# Notebook: a nanobody against a TfoX/Sxy family protein

## Target and site

The target was a TfoX/Sxy family protein from Pseudomonadota, possibly one domain of a longer chain. The family is best known for its link to natural competence, the uptake of DNA by bacteria.

Target sequence: MANSLAGEVAYTLRGLGDVEVRRFFAGSSLRLGGVQFAFVMKGVLYLRVNDLTRGKFEDAGCKPFSYAGGDRKMTVASYYEAPADVMEDPSMLRRWVRDAHRAAIQAKSAGRRGWQRRAKRT

The site combined helix residues (Glu58, Asp59, Ala60, Ala84, Asp85, Val86, Glu88, Met92, Trp96), strand residues (Val44, Glu81) and loop residues (Gly61, Cys62, Lys63, Pro83). It was rich in acids, with small residues between them.

The binder was a nanobody, numbered sequentially along its chain. Every structure and every binding outcome here was computed; nothing was measured.

Starting nanobody: QVQLQESGGGLVQAGGSLRLSCAASGNISSIKIMGWYRQAPGKERELVASITSSDVTNYADSVKGRFTISRDNAKNTVYLQMNSLKPEDTAVYYCAAATRGLTARGAPKPRLYQYWGQGTQVTVSS

Computed backbone of the complex, before any changes:
Amino acid sequence: MANSLAGEVAYTLRGLGDVEVRRFFAGSSLRLGGVQFAFVMKGVLYLRVNDLTRGKFEDAGCKPFSYAGGDRKMTVASYYEAPADVMEDPSMLRRWVRDAHRAAIQAKSAGRRGWQRRAKRT
Amino acid sequence: QVQLQESGGGLVQAGGSLRLSCAASGNISSIKIMGWYRQAPGKERELVASITSSDVTNYADSVKGRFTISRDNAKNTVYLQMNSLKPEDTAVYYCAAATRGLTARGAPKPRLYQYWGQGTQVTVSS
């Protein structure tokens, strides 16, 4: 665990349950109960957000994850960098992760409801 | 890299006012938070005020109502207006910039800021 931010975060979060770290593109994903709530890319932790939580990230000056896709900048609006002071306070990190996990579960449920709505239209 | 240049410090009588400026240059698009810290002799560096790129401000309790932080994006400059100065405000004032977000709850530790100015002395005489 000495060289991995994802491993250090998973260790800090062990009281929430079994946090799984997996390879995810050029970084690592973090999962709880099989649901991805975060990932680490280039030494930065990104947490899942929803419409209820995005504001607190923006108020902290945090930005969504983005990358270059050809000649365009691609923005992943569902994941925001975690504030640096949250990263240094285990109590805050656990609370913010709990919100991220809830947002990820909600996104999974909303996707299923979307499929059901489309199927019933006909 | 980001470079920060403070100006506006000096000697002032108690009850007086000063305005500090911090001009940022270099990779300024990476800056998410700027702030002012101060350090008196024999004391640790402490937060005075901070401002995010979304104009969310935070102040130390000891300066609320007397000090105002503001930002001029066209000049890439952050200001600290200091009114009703007291001898207790005597310190070296440092501009700081962070490239990571901070909740601004409490007093963020100085090590969370990546860039610092050289400091400007403020001396308030009784």
């Amino acid at each position: 665990m000495a060289n991995s931010l994802a491993g250090e975060v998973a260790y800090t979060l062990r009281g929430l349950g079994d946090v799984e770290v997996r390879r995810f593109f050029a970084g690592s994903s973090l999962r709880l109960g099989g649901v991805q709530f975060a990932f680490v890319m280039k030494g930065v932790l990104y947490l899942r957000v929803n419409d209820l939580t995005r504001g607190k990230f923006e108020d902290a000056g945090c930005k969504p994850f983005s990358y270059a896709g050809g000649d365009r900048k691609m923005t992943v609006a569902s994941y925001y960098e975690a504030p640096a002071d949250v990263m240094e306070d285990p109590s805050m990190l656990r609370r913010w992760v709990r919100d991220a996990h809830r947002a990820a579960i909600q996104a999974k449920s909303a996707g299923r409801r979307g499929w059901q709505r489309r199927a019933k239209r006909t | 890299q980001v470079q920060l240049q403070e100006s506006g410090g000096g000697l002032v009588q108690a009850g007086g006012s000063l305005r500090l400026s911090c001009a940022a240059s270099g990779n300024i698009s990476s800056i998410k938070i700027m702030g002012w810290y101060r350090q008196a002799p024999g004391k640790e560096r402490e937060l005075v005020a901070s401002i995010t790129s979304s104009d969310v401000t935070n102040y130390a309790d000891s300066v609320k109502g007397r000090f105002t932080i503001s930002r001029d994006n066209a000049k890439n400059t952050v200001y600290l207006q200091m009114n009703s100065l007291k001898p207790e405000d005597t310190a070296v004032y440092y501009c700081a910039a962070a490239t990571r977000g901070l909740t601004a709850r409490g007093a963020p530790k100085p090590r969370l800021y990546q860039y610092w100015g050289q400091g400007t002395q403020v001396t308030v005489s009784s």

In the starting model, CDR1 Lys32 paired with target Glu81. In CDR2, the Ser54 side chain hydrogen-bonded to the backbone of target Glu58, and Val56 packed against target Asp59. CDR3 supplied the rest, from Arg100 to Leu112. This design was the first parent.

## Candidate 1: G101A and L112F

Both mutations fell in CDR3. Gly101 shared a backbone-to-backbone hydrogen bond with target Ala84, and Leu112 packed on target Asp85 and Glu88. The pair was computed to be strongly unfavorable, and the parent stayed. The model could not place this candidate reliably, so its contacts cannot be read. Added bulk at either position may have been the problem.

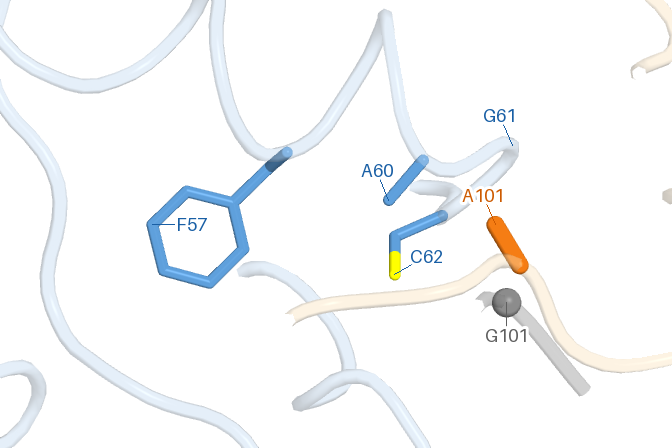
G101A, with the old side chain in gray, the new one in orange and target Phe57, Ala60, Gly61 and Cys62 in blue; the variant is laid onto the earlier design's pose. In every panel, a dashed line is a polar contact in that particular model; some don't hold up in repeat predictions, and the text doesn't count them.

## Candidate 2: I33W

Ile33, in CDR1, made only slight contact with target Ala60. Tryptophan there was predicted to bind far better than the parent, and I33W was carried forward. The Trp33 side chain packed on Ala60 and hydrogen-bonded to its backbone. A large aromatic side chain that can also hydrogen-bond probably suited this spot better than a purely greasy one. Elsewhere, the backbone of Gly106 gained a hydrogen bond to target Asp85, while Leu102 and Leu112 lost some packing.

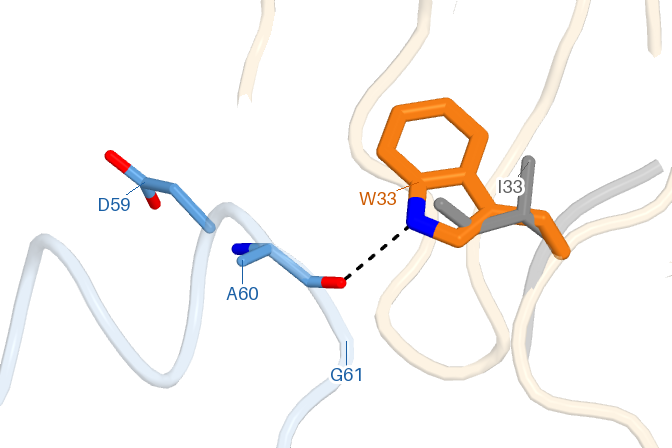
I33W beside target Asp59, Ala60 and Gly61.

## Candidate 3: R100Y and R111F

Arg100 packed on target Ala84, and Arg111 formed a salt bridge with target Glu88. Replacing both with aromatics was predicted to bind worse than the parent, which was kept. Tyr100 still packed on Ala84, but Phe111 found no lasting partner; Thr103 added packing on target Met92. The lost charge pair with Glu88 is a likely reason, though the two mutations were not separated.

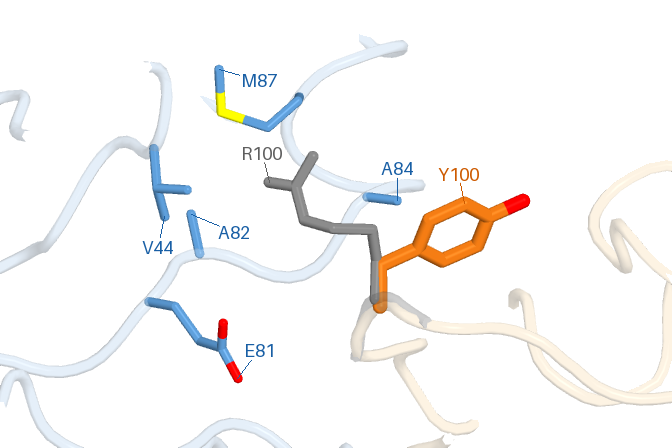
R100Y beside target Val44, Glu81, Ala82, Ala84 and Met87.

## Candidate 4: R100I and R105K

Arg100 again gave up its packing on target Ala84, this time to isoleucine. Arg105, which sat near the like-charged target Arg95, became lysine. The pair was computed to be highly unfavorable, leaving the parent in place. No trustworthy pose emerged. Since R105K preserved the charge, losing the positive charge at 100 is the more obvious suspect, but this remains unproven.

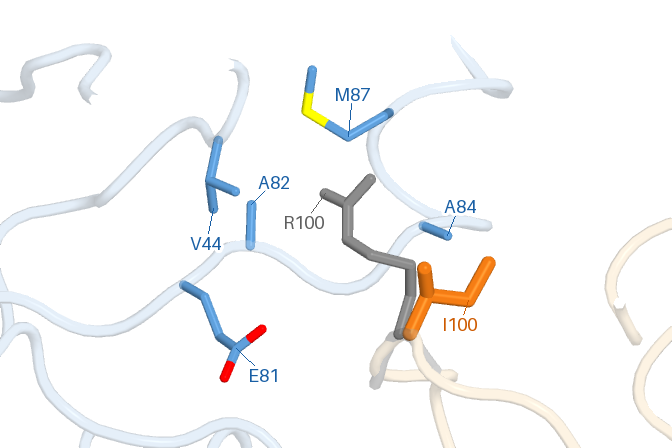
R100I beside target Val44, Glu81, Ala82, Ala84 and Met87.

## Candidate 5: K32R and P108R

Lys32 packed on target Lys63 and paired with target Glu81. Pro108, in CDR3, had no steady target contact. Together the mutations were predicted to bind better than the parent, and both were carried forward. Arg32 repeated the contacts of Lys32, and Arg108 still touched nothing steadily, so the contacts do not explain the gain. Extra positive charge near an acidic site may have helped.

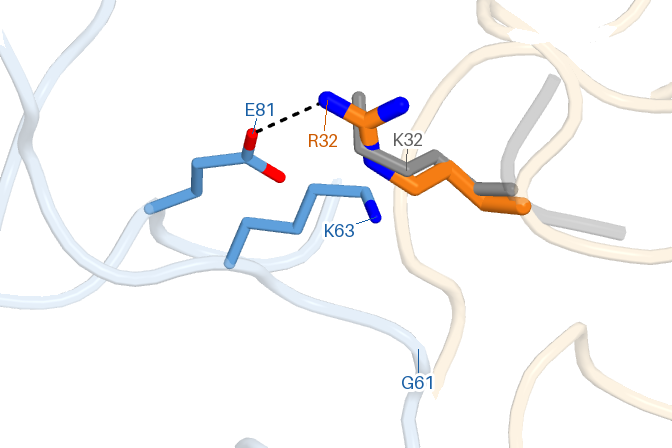
K32R beside target Gly61, Lys63 and Glu81.

## Candidate 6: T52V and L112G

Thr52, in CDR2, packed on target Gly61, and Leu112 packed on target Asp85. Trading them for valine and glycine was computed to be neutral, and the parent was retained. Val52 only grazed Asp59, Ala60 and Gly61, while Gly112 made no steady contact. The Arg32 side chain gained a hydrogen bond to the backbone of Gly61, and that of Arg100 lost one to the backbone of target Ala82. These small gains and losses may simply have balanced.

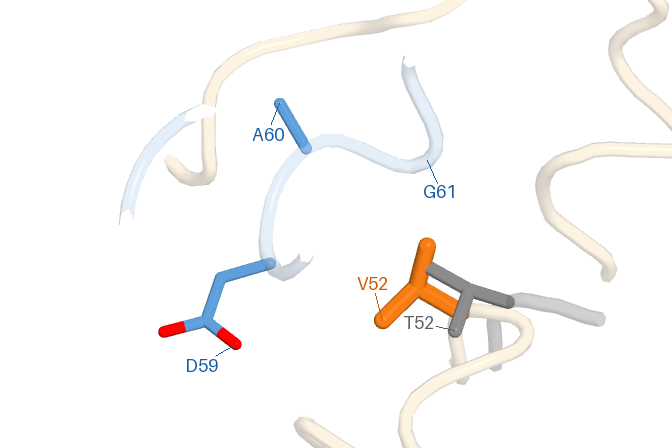
T52V beside target Asp59, Ala60 and Gly61.

## Candidate 7: R32Y and G106A

Arg32 held its salt bridge with target Glu81 and packed on target Lys63; the backbone of Gly106 hydrogen-bonded to target Asp85. This candidate was predicted to bind worse than the parent, so neither mutation was kept. Tyr32 packed on Gly61, Lys63 and Glu81 and hydrogen-bonded to Glu81, but without a full charge. Ala106 packed on Asp85 yet lost the backbone hydrogen bond. Either loss could account for the result.

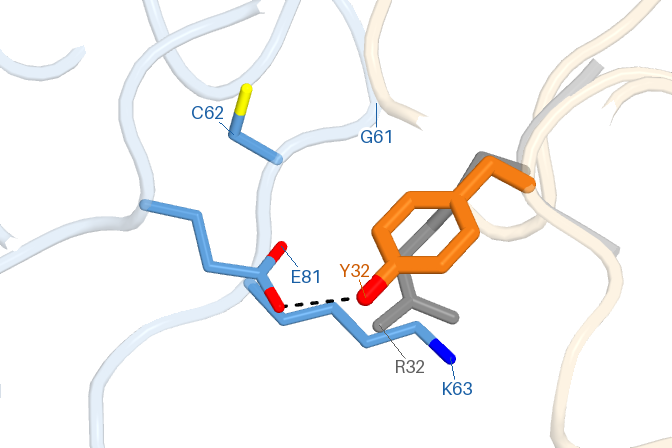
R32Y beside target Gly61, Cys62, Lys63 and Glu81.

## Candidate 8: G101H and L102Y

These CDR3 neighbors both used their backbones: Gly101 bonded to target Ala84, Leu102 to target Ala60. The double mutation was computed to be very unfavorable against the parent, which remained. His101 kept its backbone bond and added side-chain contacts with Gly61 and Cys62, and a hydrogen bond to the backbones of Ala60 and Gly61. Tyr102 packed on Ala84 and Asp85 but lost its bond to Ala60. Arg100 gained a salt bridge with Glu88, while Arg32 lost its contacts with Lys63 and Glu81, and Trp33 its hydrogen bond. The added bulk probably displaced better contacts.

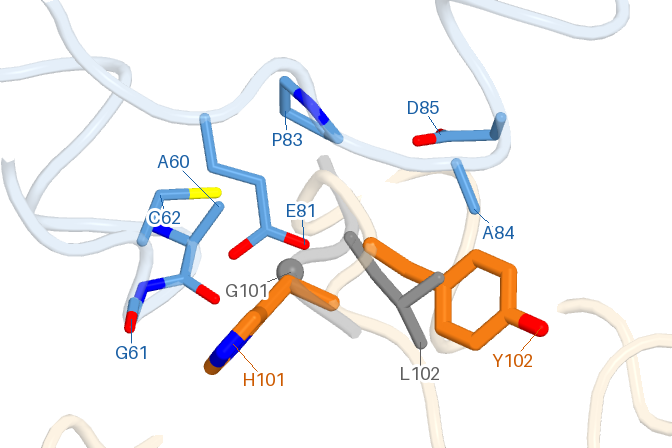
G101H and L102Y beside target Ala60, Gly61, Cys62, Glu81, Pro83, Ala84 and Asp85.

## Candidate 9: G101F and G106A

Both glycines contributed backbone hydrogen bonds, Gly101 to target Ala84 and Gly106 to target Asp85. Their replacement was predicted to bind far worse than the parent, which stood. Phe101 kept its backbone bond and packed on Gly61, Cys62 and Glu81; Ala106 packed on Asp85 but lost its own. Ser54 gained contacts with Gly61, yet Arg32 lost packing on Lys63, Arg100 its bond to Ala82, and Leu102 its bond to Ala60. Bulk at 101 may again have disturbed its surroundings.

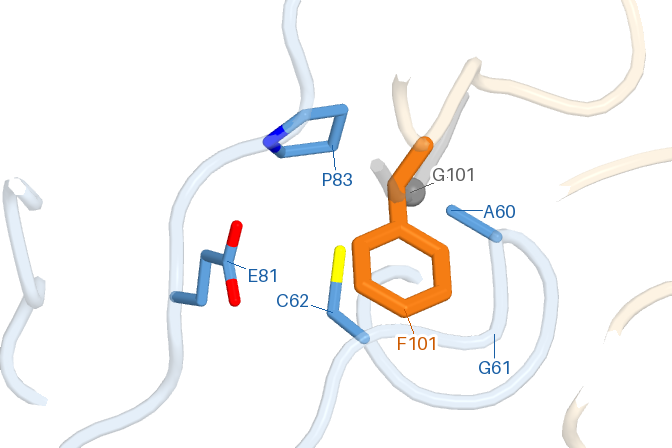
G101F beside target Ala60, Gly61, Cys62, Glu81 and Pro83.

## Candidate 10: L102Y

Here the change at 102 was tested alone. Leu102 touched the target through its backbone hydrogen bond with Ala60. Tyrosine was computed to be strongly unfavorable by itself, and the parent held. Tyr102 kept that bond and packed on Ala84 and Asp85, but Arg100 lost its hydrogen bond to the backbone of Ala82 and Arg111 its salt bridge with Glu88. The larger side chain seems to have cost more than its packing returned.

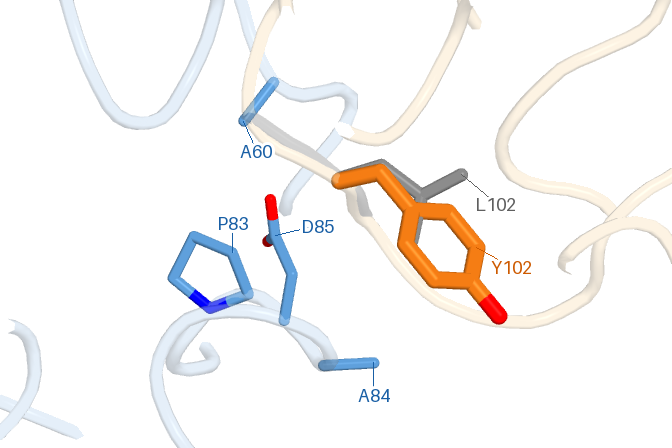
L102Y beside target Ala60, Pro83, Ala84 and Asp85.

## Candidate 11: G106F

Gly106 offered target Asp85 a backbone hydrogen bond. Phenylalanine, tested alone, was predicted to bind far worse than the parent, and was dropped. Phe106 packed on Asp85 without the backbone bond, and Arg100 lost its bond to Ala82. A greasy ring is a poor partner for a charged acid, which may explain part of the loss.

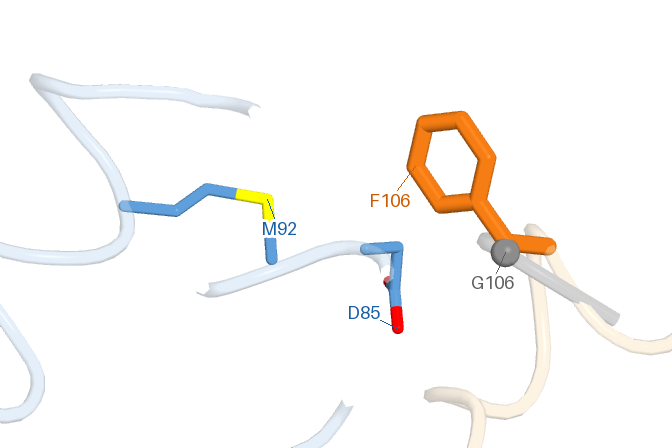
G106F beside target Asp85 and Met92.

## Candidate 12: W33V and T52H

Trp33 packed on target Ala60 and hydrogen-bonded to its backbone; Thr52 packed on target Gly61. Changing both was computed to be favorable relative to the parent, and both mutations were carried forward. Val33 scarcely met Ala60, but the His52 side chain packed there and hydrogen-bonded to the backbones of Asp59 and Ala60. The side chains of Ser53 and Ser54 gained bonds to the backbones of Gly61 and Glu58. Histidine, polar and larger than threonine, probably took over the role of Trp33, though neither mutation was tested alone.

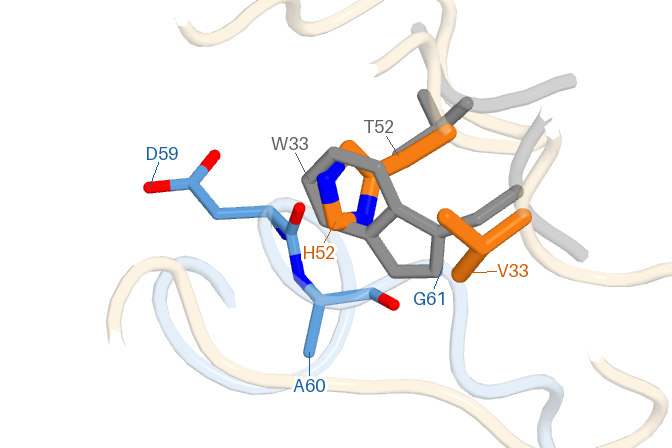
T52H and W33V beside target Asp59, Ala60 and Gly61.

## Candidate 13: R105K and G106N

Arg105 had only marginal contact with target Asp85 and Met92, while the Gly106 backbone bonded to Asp85. The pair was predicted to bind far worse than the parent, which was retained. Lys105 made no steady contact. Asn106 packed on Asp85 and hydrogen-bonded to it through its side chain, but the backbone bond was gone. The side-chain bond was apparently no substitute, although R105K may have contributed.

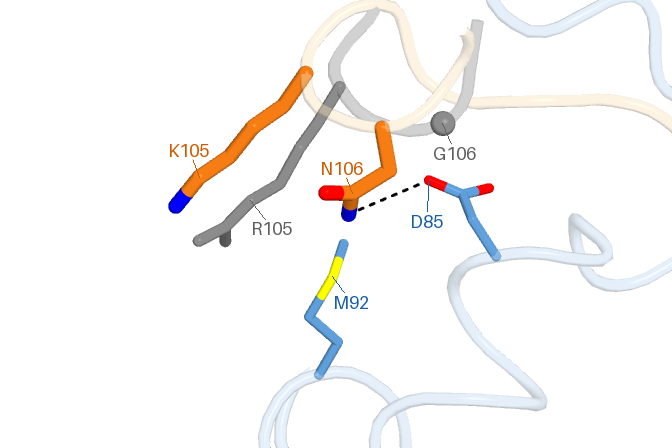
G106N and R105K beside target Asp85 and Met92.

## Candidate 14: G101S and T103N

Gly101 kept its backbone pairing with target Ala84. Thr103 packed on target Pro83, Asp85 and Trp96, and hydrogen-bonded to Asp85 through both backbone and side chain. This candidate was computed to be severely unfavorable, and the parent was unchanged. Its pose was too uncertain to interpret. Even small polar replacements may not fit here, but the two effects cannot be divided.

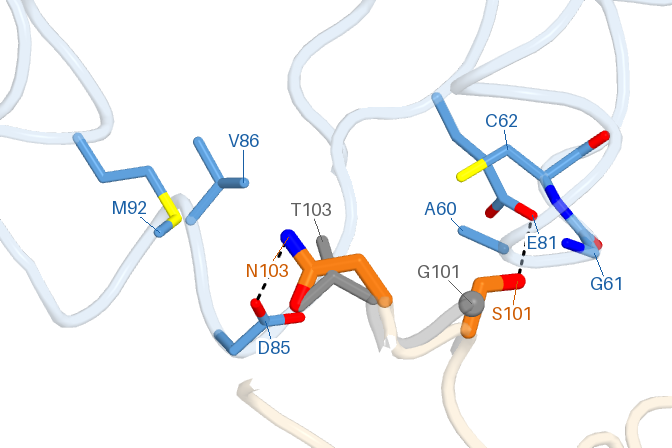
T103N and G101S beside target Ala60, Gly61, Cys62, Glu81, Asp85, Val86 and Met92.

## Candidate 15: R32E

This single mutation reversed the charge at 32, where arginine paired with target Glu81 and packed on target Lys63. It was predicted to bind worse than the parent, so Arg32 stayed. Glu32 still packed on Lys63 but now sat near the like-charged Glu81. Repulsion is the likely cause. Arg100 formed a new salt bridge with Glu81, while His52 lost its bond to Asp59.

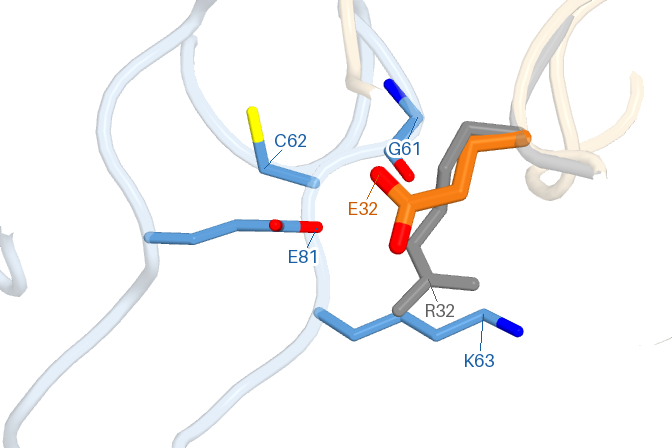
R32E beside target Gly61, Cys62, Lys63 and Glu81.

## Candidate 16: R111S and L112I

Arg111 formed its salt bridge with target Glu88, and Leu112 packed on target Asp85. Together the mutations were computed to be far less favorable than the parent, which was kept. Ser111 had no steady contact, and Ile112 only brushed Glu88. The binder shifted on the target, and His52 and Ser53 lost their hydrogen bonds to its backbone. Losing the charge pair may have loosened the arrangement.

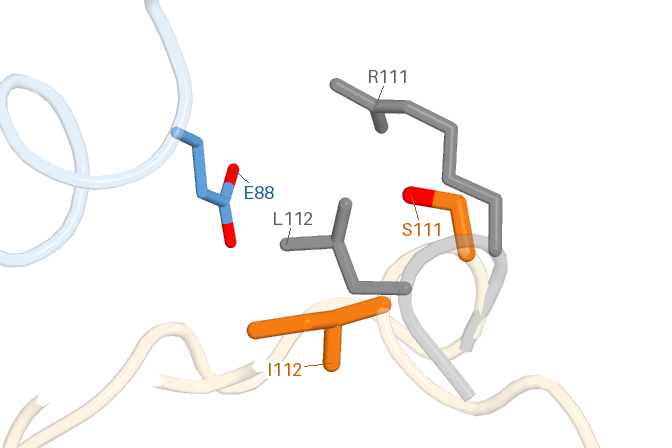
L112I and R111S beside target Glu88, with the old binder laid onto the new pose.

## Candidate 17: G101E and L112G

Gly101 still bonded to target Ala84 through its backbone, and Leu112 still packed on target Asp85. The pair was predicted to bind far worse than the parent, which therefore remained. No dependable pose was found. L112G had been part of a neutral pair earlier, so suspicion leans toward glutamate at 101, without proof.

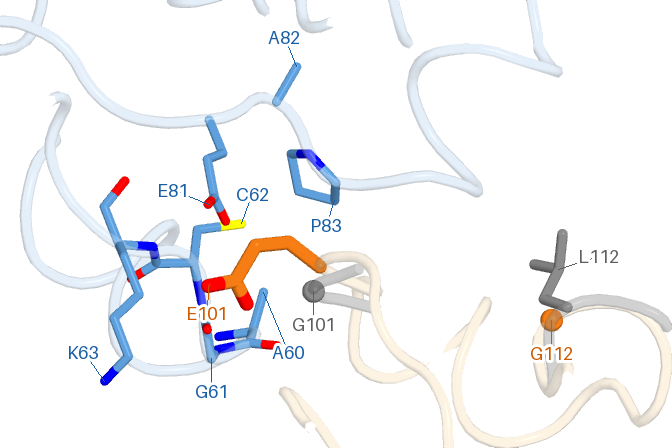
G101E and L112G beside target Ala60, Gly61, Cys62, Lys63, Glu81, Ala82 and Pro83, with the variant laid onto the earlier design's pose.

## The final design

The overall best was the parent set by W33V and T52H. Relative to the start it carried K32R, I33V, T52H and P108R, and it was predicted to bind far better, with a confidently modeled interface.

Final nanobody: QVQLQESGGGLVQAGGSLRLSCAASGNISSIRVMGWYRQAPGKERELVASIHSSDVTNYADSVKGRFTISRDNAKNTVYLQMNSLKPEDTAVYYCAAATRGLTARGARKPRLYQYWGQGTQVTVSS

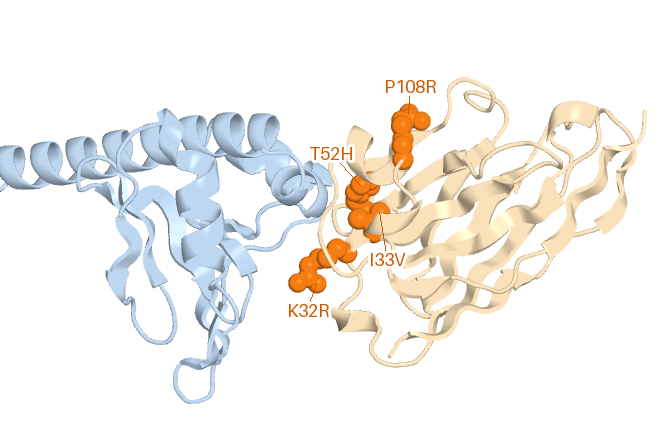
The whole final complex, with the target in pale blue, the binder in pale orange and the side chains that differ from the start as orange spheres.

## What this target wants from a binder

The predictions favor positive charge facing the target's acids. At 32, lysine and arginine both paired with Glu81; glutamate alone was unfavorable, and tyrosine fared worse in a pair. Arginine at 111 is also favored, opposite Glu88, though its replacements were only tested alongside others. The same doubt applies to Arg100.

CDR3 appears to need its compact backbone contacts. Every replacement of Gly101 came in a strongly unfavorable pair, so glycine is the safest choice there. Gly106 is better supported: phenylalanine failed alone, and each replacement lost the backbone bond to Asp85. Leucine is favored over tyrosine at 102, and Thr103 is best left alone, on thinner evidence. Position 112 looks more tolerant, since glycine there belonged to a neutral pair.

Around Ala60, the predictions favor a side chain that both packs and hydrogen-bonds to the target's backbone. Tryptophan at 33 did this alone; histidine at 52 did it beside Val33. Ser53, Ser54 and Val56 complete that edge but were never varied. Above all, avoid adding bulk to the tight CDR3 positions for extra contacts: several candidates gained packing and were still predicted to bind far worse.